A binder for this site on the DUF6950 domain-containing protein from Brevundimonas had to cover a chemically mixed surface. Methionine, leucine, alanine and phenylalanine side chains lay among polar and charged groups, so burying the hydrophobic parts risked stripping water from their polar neighbours.

Target sequence: MHPMLKRAAATQACMDRFAFKPVEPGVRDCRDLGAHNLHHMGRSAKLLNGWKGKTWASALRYIRKQGCTDLPALIDKMGLERIPPAAALPGDLIGLPTESEGFGCSLAVALDNGRALALNPATGLIEPVTPKAFVAAWRV

Starting 68-residue minibinder: MNFTFEQLQERIDVSLSILEIFKKYGIDVSDIIKESKEAAKNATTVEEAEEISEKLSKIIKKILKEYE

This is the structural model for those sequences.
Amino acid sequence: MHPMLKRAAATQACMDRFAFKPVEPGVRDCRDLGAHNLHHMGRSAKLLNGWKGKTWASALRYIRKQGCTDLPALIDKMGLERIPPAAALPGDLIGLPTESEGFGCSLAVALDNGRALALNPATGLIEPVTPKAFVAAWRV
Amino acid sequence: MNFTFEQLQERIDVSLSILEIFKKYGIDVSDIIKESKEAAKNATTVEEAEEISEKLSKIIKKILKEYE
């Protein structure tokens, strides 16, 4: 399968499972979104899936237990390479600015045309957004 | 599930962008894209938008299965 078709498949799978559904820690969250994308991209999500809690506080404790200061550091530890956000392709991971103290970013999945599947803090839903600011991006 | 008309329009738009990727990489989906864009433009109800969204999802999955 051509790599771009695999990327398109991953974004379709993420849209099917997550689009317009509420975020709830440990049930449906951006870790689950990132892990689902990685699975469809044929990459290991083991480090993301190691968190088994049901609260944001437990997610932060897990990140720190891995020796990481925040979520971007955890993604780096997975071995994914940082890229300029403008270079992101569908299926790459994006870190968006977040008001959630301690996380360092809100994890999202790149779509086509400058969009990302991400938590929209105004609605509490995971949905396509057109980000205006970026913390980081990673090649998947 | 129970998406709004606007949410279904956005799902359709993402599905169309996926088909544009398929087209760029040599899959013959030009007619599907054209027909679906026209149908989406003319859709005015949740039921119509849902039918389009489901059709596109099935088409995308069928194509991906053929290329696995």
């Amino acid at each position: 399968m051509h790599p771009m078709l695999k990327r398109a498949a991953a974004t379709q799978a993420c849209m099917d499972r997550f689009a317009f559904k509420p975020v709830e820690p440990g049930v449906r969250d951006c870790r689950d979104l990132g892990a689902h994308n990685l699975h469809h991209m044929g990459r290991s999500a083991k480090l993301l899936n190691g968190w088994k809690g049901k609260t944001w506080a437990s997610a932060l404790r897990y990140i720190r237990k891995q020796g990481c200061t925040d979520l971007p550091a955890l993604i780096d530890k997975m071995g994914l390479e940082r890229i300029p956000p403008a270079a992101a392709l569908p299926g790459d991971l994006i870190g968006l600015p977040t008001e959630s103290e301690g996380f360092g970013c809100s994890l999202a999945v790149a779509l086509d045309n400058g969009r990302a599947l991400a938590l929209n803090p105004a609605t509490g839903l995971i949905e396509p957004v057109t980000p205006k600011a970026f913390v980081a991006a990673w090649r998947v | 599930m129970n998406f709004t008309f606007e949410q279904l329009q956005e799902r359709i738009d993402v599905s169309l962008s996926i088909l544009e990727i398929f087209k760029k990489y040599g899959i013959d989906v030009s007619d599907i894209i054209k027909e679906s864009k026209e149908a989406a433009k003319n859709a005015t109800t949740v039921e119509e938008a849902e039918e389009i969204s489901e059709k596109l999802s099935k088409i995308i999955k069928k194509i991906l299965k053929e290329y696995e």

All structures and effects described here were computed, and none was measured experimentally.

In the starting model, the binder's first helix ran along the site. Binder Phe3, Gln7, Glu10 and Arg11 surrounded target Phe20, binder Val14 and Ile18 met target Met15 and Gln12, and binder Ile21, Phe22 and Tyr25 covered the area around target Met4 and Leu5. The third helix added contacts with target Ala9, Gln12 and Asp16. Each mutant was made from the best design so far and compared with it, and every change was in the binder.

Gln7→Ile made predicted binding far weaker. Both side chains rested against target Phe20 from the first helix, so the contacts did not explain the loss. A β-branched residue may have fitted less well beside the ring than the flexible glutamine. The starting design was retained.

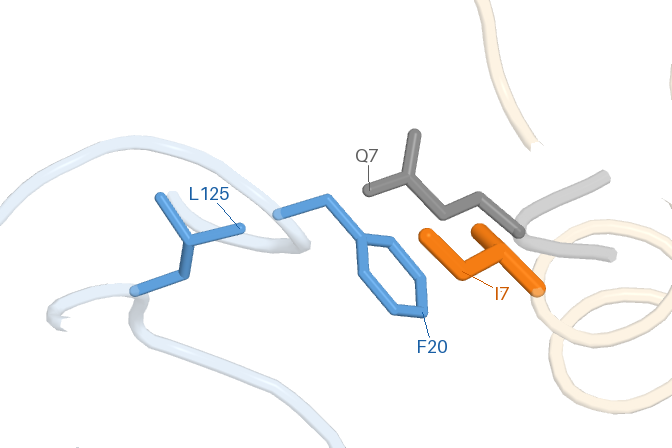
Gln7→Ile beside target Phe20 and Leu125, with the old side chain in gray, the new one in orange and target residues in blue. The close-ups each come from a single predicted structure, whose polar contacts are dashed; the text follows the consensus of the predictions, so the two can differ.

Phe3→Trp + Glu10→Val left predicted binding about the same and was not kept. In the binder's N-terminal loop, tryptophan held the contact with target Phe20 and also reached target Ala19. Valine touched target Phe20 and Pro128 just as glutamate had, while binder Arg11 lost its contact with the Phe20 ring. The charge at position 10 appeared dispensable, although the two changes could have offset each other.

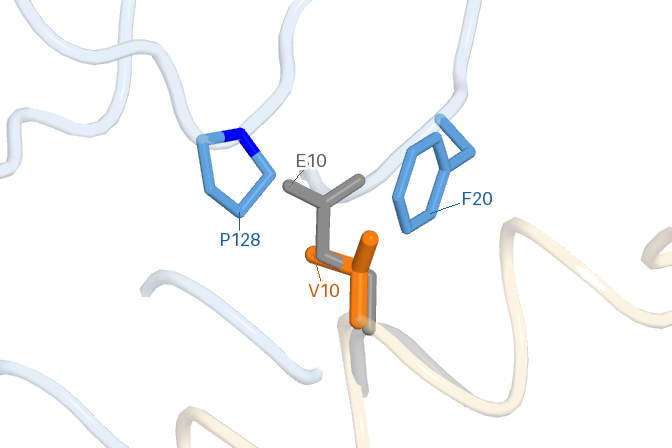
Glu10→Val, shown with target Phe20 and Pro128.

The Gln7→Tyr mutant was predicted to bind more weakly. Tyrosine stayed against target Phe20 and extended to target Leu125, but binder Phe3 no longer touched Phe20. The larger ring may have gained its contact at a neighbour's expense. Neither replacement had matched glutamine, which stayed in place.

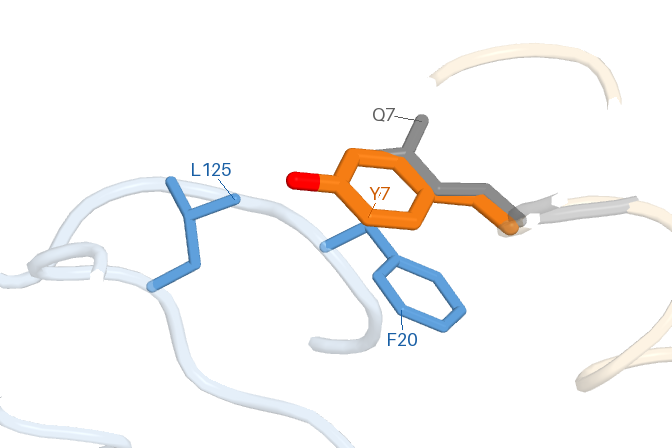
Gln7→Tyr next to target Phe20 and Leu125.

With Glu6→Asp + Leu8→Asn, predicted binding was stronger, and this mutant became the best design so far. Neither first-helix position contacted the target consistently, before or after. Elsewhere, hydrogen bonds formed from binder Ser15 to target Gln12 and from binder Ser57 to target Asp16, and binder Leu64 reached target Met1. The benefit was presumably indirect, perhaps a small shift in how the helices sat, and could not be assigned to either change alone.

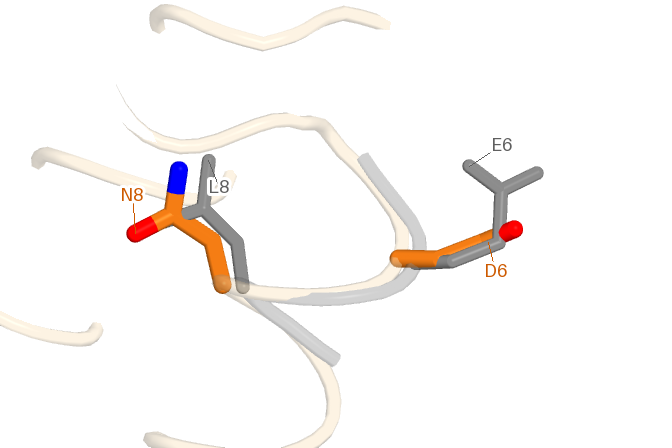
Glu6→Asp + Leu8→Asn, with no target residue near enough to be drawn.

The predicted effect of Arg11→Leu + Ser57→Asp was neutral, and the pair was set aside. Leucine preserved arginine's contact with target Phe20, suggesting that an aliphatic chain could serve there. In the third helix, Asp57 exchanged serine's hydrogen bond to target Asp16 for one to target Gln12, while placing a negative charge near Asp16. The new bond and the repulsion may have roughly cancelled.

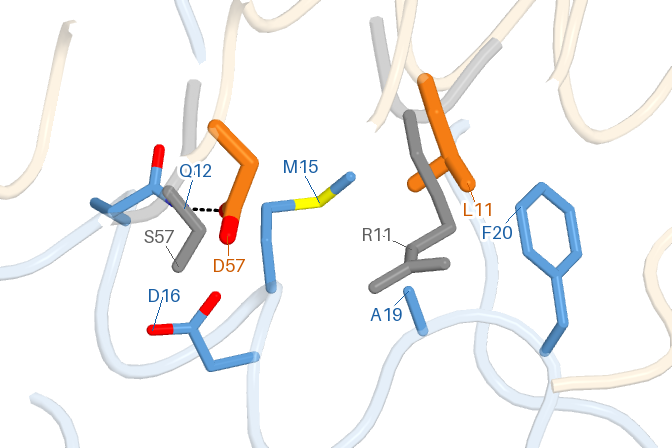
Arg11→Leu + Ser57→Asp among target Gln12, Met15, Asp16, Ala19 and Phe20.

Ile18→Gln was predicted to impair binding severely and was discarded. In the first helix, isoleucine had lain against target Ala8 and Gln12. Glutamine still touched Gln12 and hydrogen-bonded to it, but both this residue and binder Ile21 lost contact with Ala8. New polar links elsewhere, to target Arg115 and Asn113, did not compensate. Nonpolar coverage of this part of the target helix seemed to matter more than added hydrogen bonds.

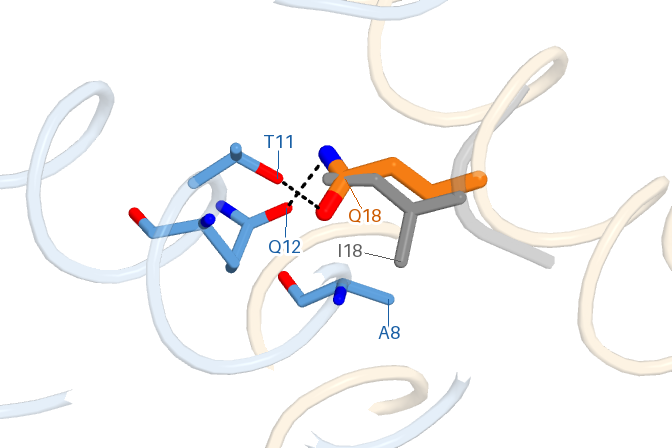
Ile18→Gln facing target Ala8, Thr11 and Gln12.

Ser15→Ala made no appreciable difference to predicted binding, so serine stayed. Removing the hydroxyl from this first-helix residue abolished its hydrogen bond to target Gln12 and left only a glancing contact. That bond probably contributed little, as is common when water can satisfy the same groups, and was unlikely to explain the earlier gain by itself.

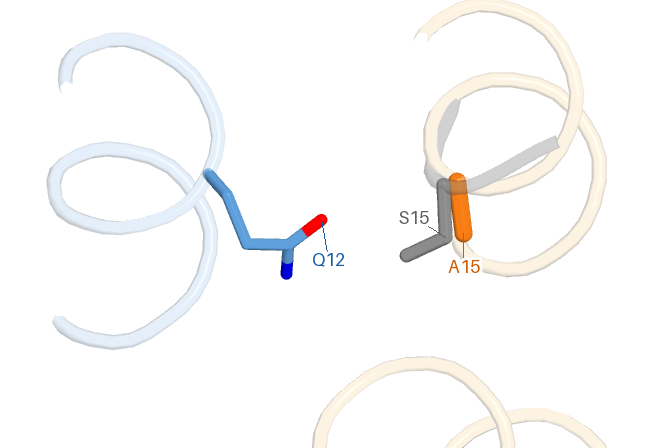
Ser15→Ala beside target Gln12.

The Val14→Met mutant was expected to be a much weaker binder and was not kept. Valine, midway along the first helix, had sat against target Met15. Methionine maintained that contact and reached target Leu111, but binder Ile21 and Leu64 parted from target Asp112 and Met1, respectively. The same losses had been tolerated with Arg11→Leu + Ser57→Asp, so a likelier cause was a poor fit of the longer side chain in a confined space.

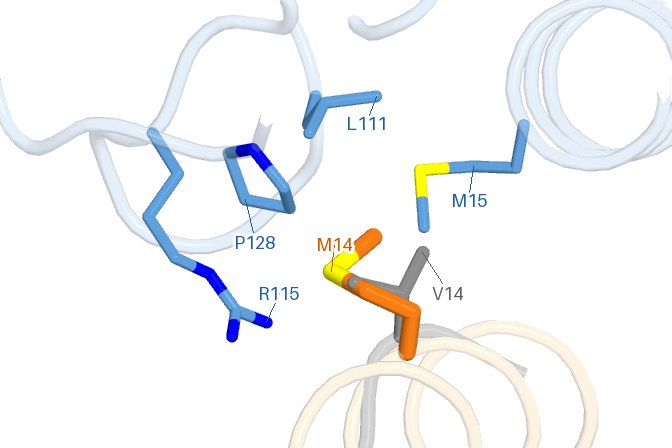
Val14→Met with target Met15, Leu111, Arg115 and Pro128.

For Ile18→Ser + Ile21→Tyr, the predicted effect was strongly negative, and both isoleucines were retained. Serine gave up the packing against target Ala8 and Gln12 and only grazed Ala8 and Thr11. One turn along, tyrosine kept contact with target Met4 and Asp112, traded Ala8 for Pro90, and hydrogen-bonded to Asp112. The two changes were not separated, but the result resembled that of Ile18→Gln, where a polar residue at position 18 had also come with poorer coverage of target Ala8.

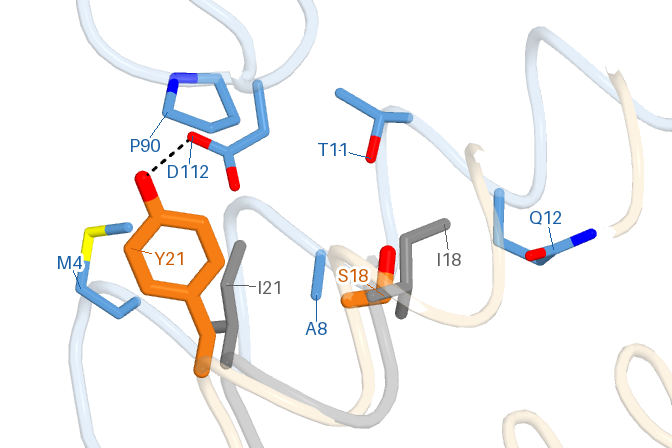
Ile18→Ser + Ile21→Tyr near target Met4, Ala8, Thr11, Gln12, Pro90 and Asp112.

Glu10→Asp was predicted to leave binding essentially unchanged and was not adopted. The shorter side chain lost glutamate's contacts with target Phe20 and Pro128, yet remained near the like charge of target Glu127. Packing from binder position 10 therefore appeared to add little.

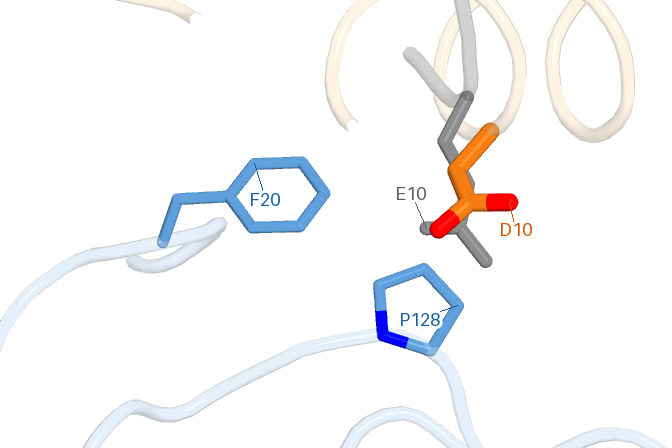
Glu10→Asp alongside target Phe20 and Pro128.

Glu68→Asp gave about the same predicted binding as the best design so far, which stood. At the binder's C-terminus, either acid merely brushed target Met1. Shortening such a peripheral side chain while keeping its charge presumably altered little at the interface.

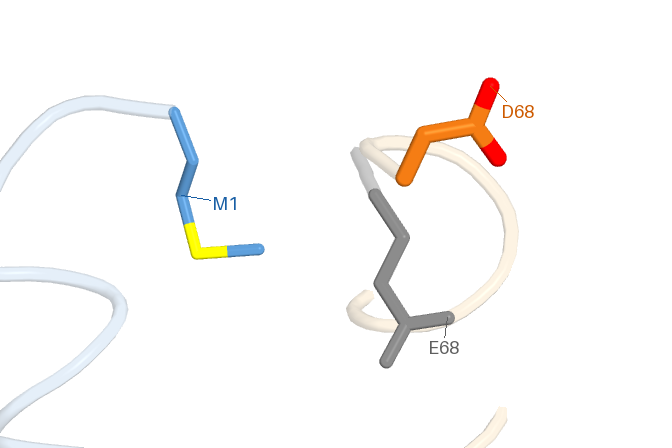
Glu68→Asp near target Met1.

Arg11→Glu + Phe22→Leu had a neutral predicted effect and was not carried forward. The first-helix contacts of Arg11 with target Phe20, and of Phe22 with target Leu5 and Ala8, became marginal, and binder Asp13 lost its salt bridge to target Arg115. Meanwhile, binder Ile18 and Ile21 gained contacts with target Thr11 and Pro90, respectively. This repacking may have made up for the losses.

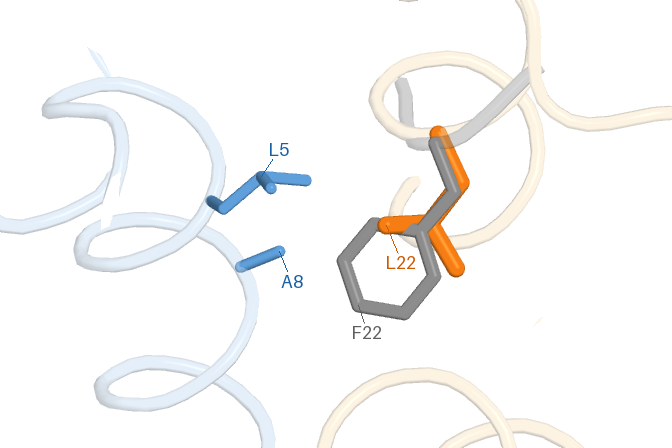
Phe22→Leu opposite target Leu5 and Ala8.

The Glu68→Ser mutant was predicted to bind about as tightly as its parent, and glutamate stayed. Serine, like glutamate, only skimmed target Met1. Together with the aspartate result, this suggested that neither length nor charge mattered much at the binder's C-terminus.

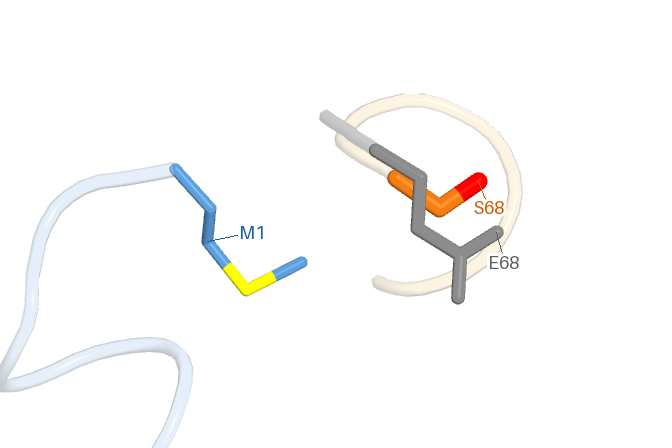
Glu68→Ser near target Met1.

Phe3→Trp alone made predicted binding weaker and was rejected. Tryptophan touched target Phe20 as phenylalanine had, but binder Arg11 lost that ring, and polar links to target Arg115 and Gln12 disappeared. Similar losses had occurred in neutral mutants, so they were an incomplete explanation. The bulkier ring may have crowded this region. Its earlier neutral result could have reflected either the accompanying Glu10→Val or the different parent design.

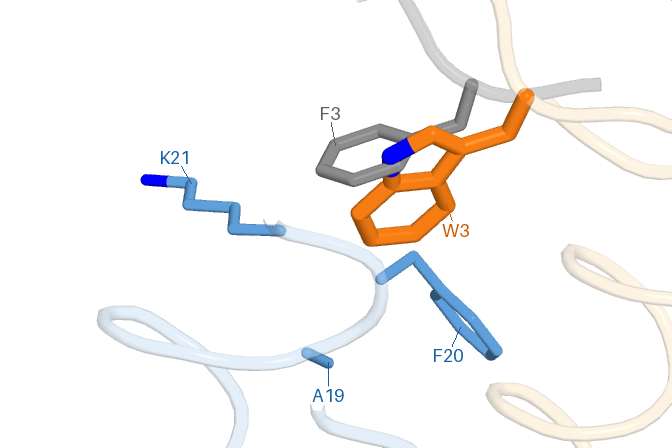
Phe3→Trp with target Ala19, Phe20 and Lys21.

Met1→Arg + Glu10→Asp was predicted neither to improve nor to impair binding noticeably, and was not kept. The binder's N-terminal methionine had leaned on target Lys21, whereas arginine found no stable partner. Aspartate lost the contact with target Pro128 but this time retained target Phe20, and it remained close to target Glu127. Neither lost contact seemed essential.

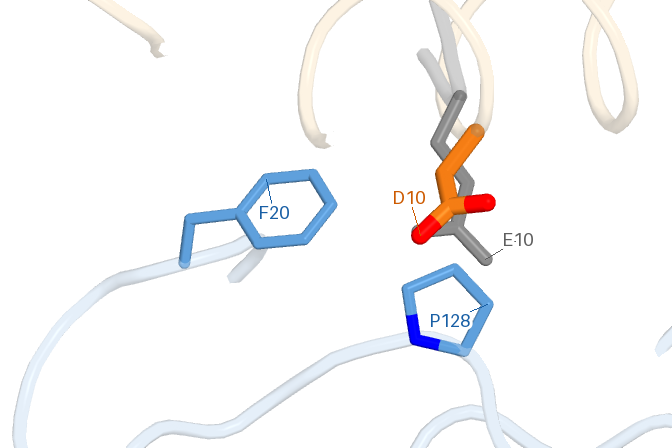
Glu10→Asp, shown with target Phe20 and Pro128.

With Phe3→Met + Ser57→Asp, predicted binding stayed about level, and the best design so far was unchanged. Methionine took over the contact with target Phe20, suggesting that an aromatic ring was not required. Asp57 again hydrogen-bonded to target Gln12 instead of Asp16 and lay near the latter's negative charge. Binder Arg11 moved from target Phe20 to Met15 and formed a salt bridge with Asp16, which may have eased the repulsion.

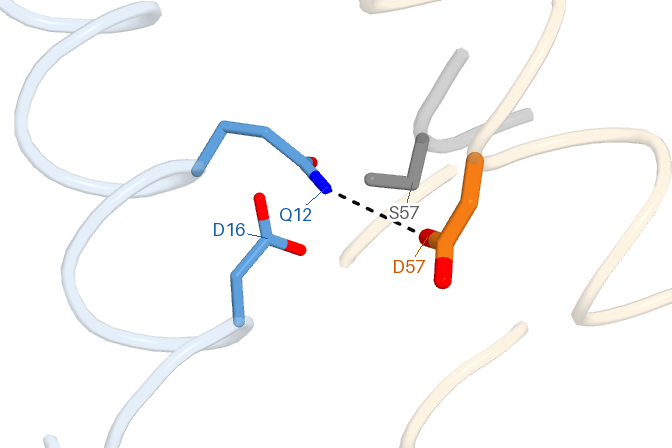
Ser57→Asp beside target Gln12 and Asp16.

The Tyr25→Ile mutant was predicted to bind more tightly, and the change was kept. Near the end of the first helix, tyrosine had contacted target His2, Met4 and Leu5, of which isoleucine retained His2 and Leu5. Binder Ile18, Ile21 and Lys61 gained packing against target Thr11, Pro90 and Gln12, respectively, although the salt bridge to target Arg115, the hydrogen bond from binder Ser15 and the contact of Ile21 with target Asp112 were lost. The smaller nonpolar residue may have let the binder settle more closely on the target helix.

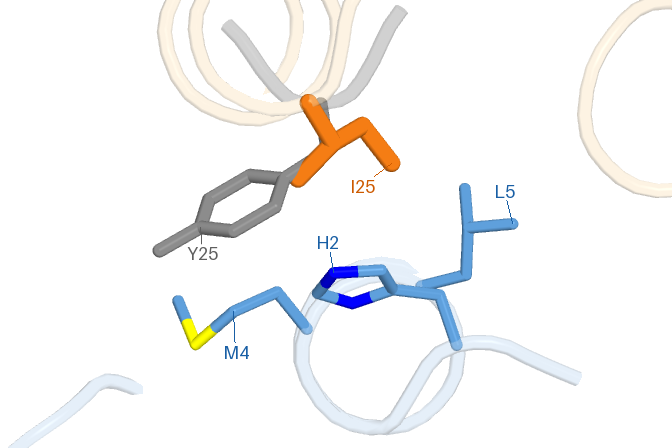
Tyr25→Ile with target His2, Met4 and Leu5.

The best design overall carried Glu6→Asp + Leu8→Asn + Tyr25→Ile. Its predicted binding was far stronger than that of the starting design, and its interface was modelled with confidence.

Final sequence: MNFTFDQNQERIDVSLSILEIFKKIGIDVSDIIKESKEAAKNATTVEEAEEISEKLSKIIKKILKEYE

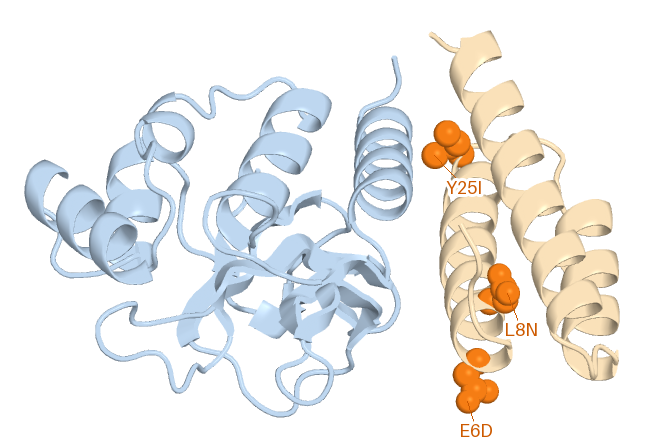
The whole final complex, with the target in pale blue, the binder in pale orange and the side chains from Glu6→Asp + Leu8→Asn + Tyr25→Ile as orange spheres.

Taken together, the predictions favored a row of compact aliphatic side chains along the binder's first helix: Val14 against target Met15, Ile18 against target Thr11 and Gln12, and Ile25 against target His2 and Leu5. Binder Ile21 completed the row over target Met4, Ala8 and Pro90, although it was never changed alone. Beside target Phe20, they favored glutamine at binder position 7, with phenylalanine or possibly methionine at position 3. The binder's Asp6 and Asn8 were favored as a pair despite making no steady contact. In the third helix, Ile60, Leu64 and the salt bridge from Lys61 to target Asp16 supported the modelled interface but were not varied, while binder positions 1, 10, 11, 15, 22, 57 and 68 tolerated the replacements tried. The predictions disfavored a polar residue at position 18, the longer methionine at 14, isoleucine or tyrosine at 7, and tryptophan on its own at 3, even where these brought an extra contact or hydrogen bond.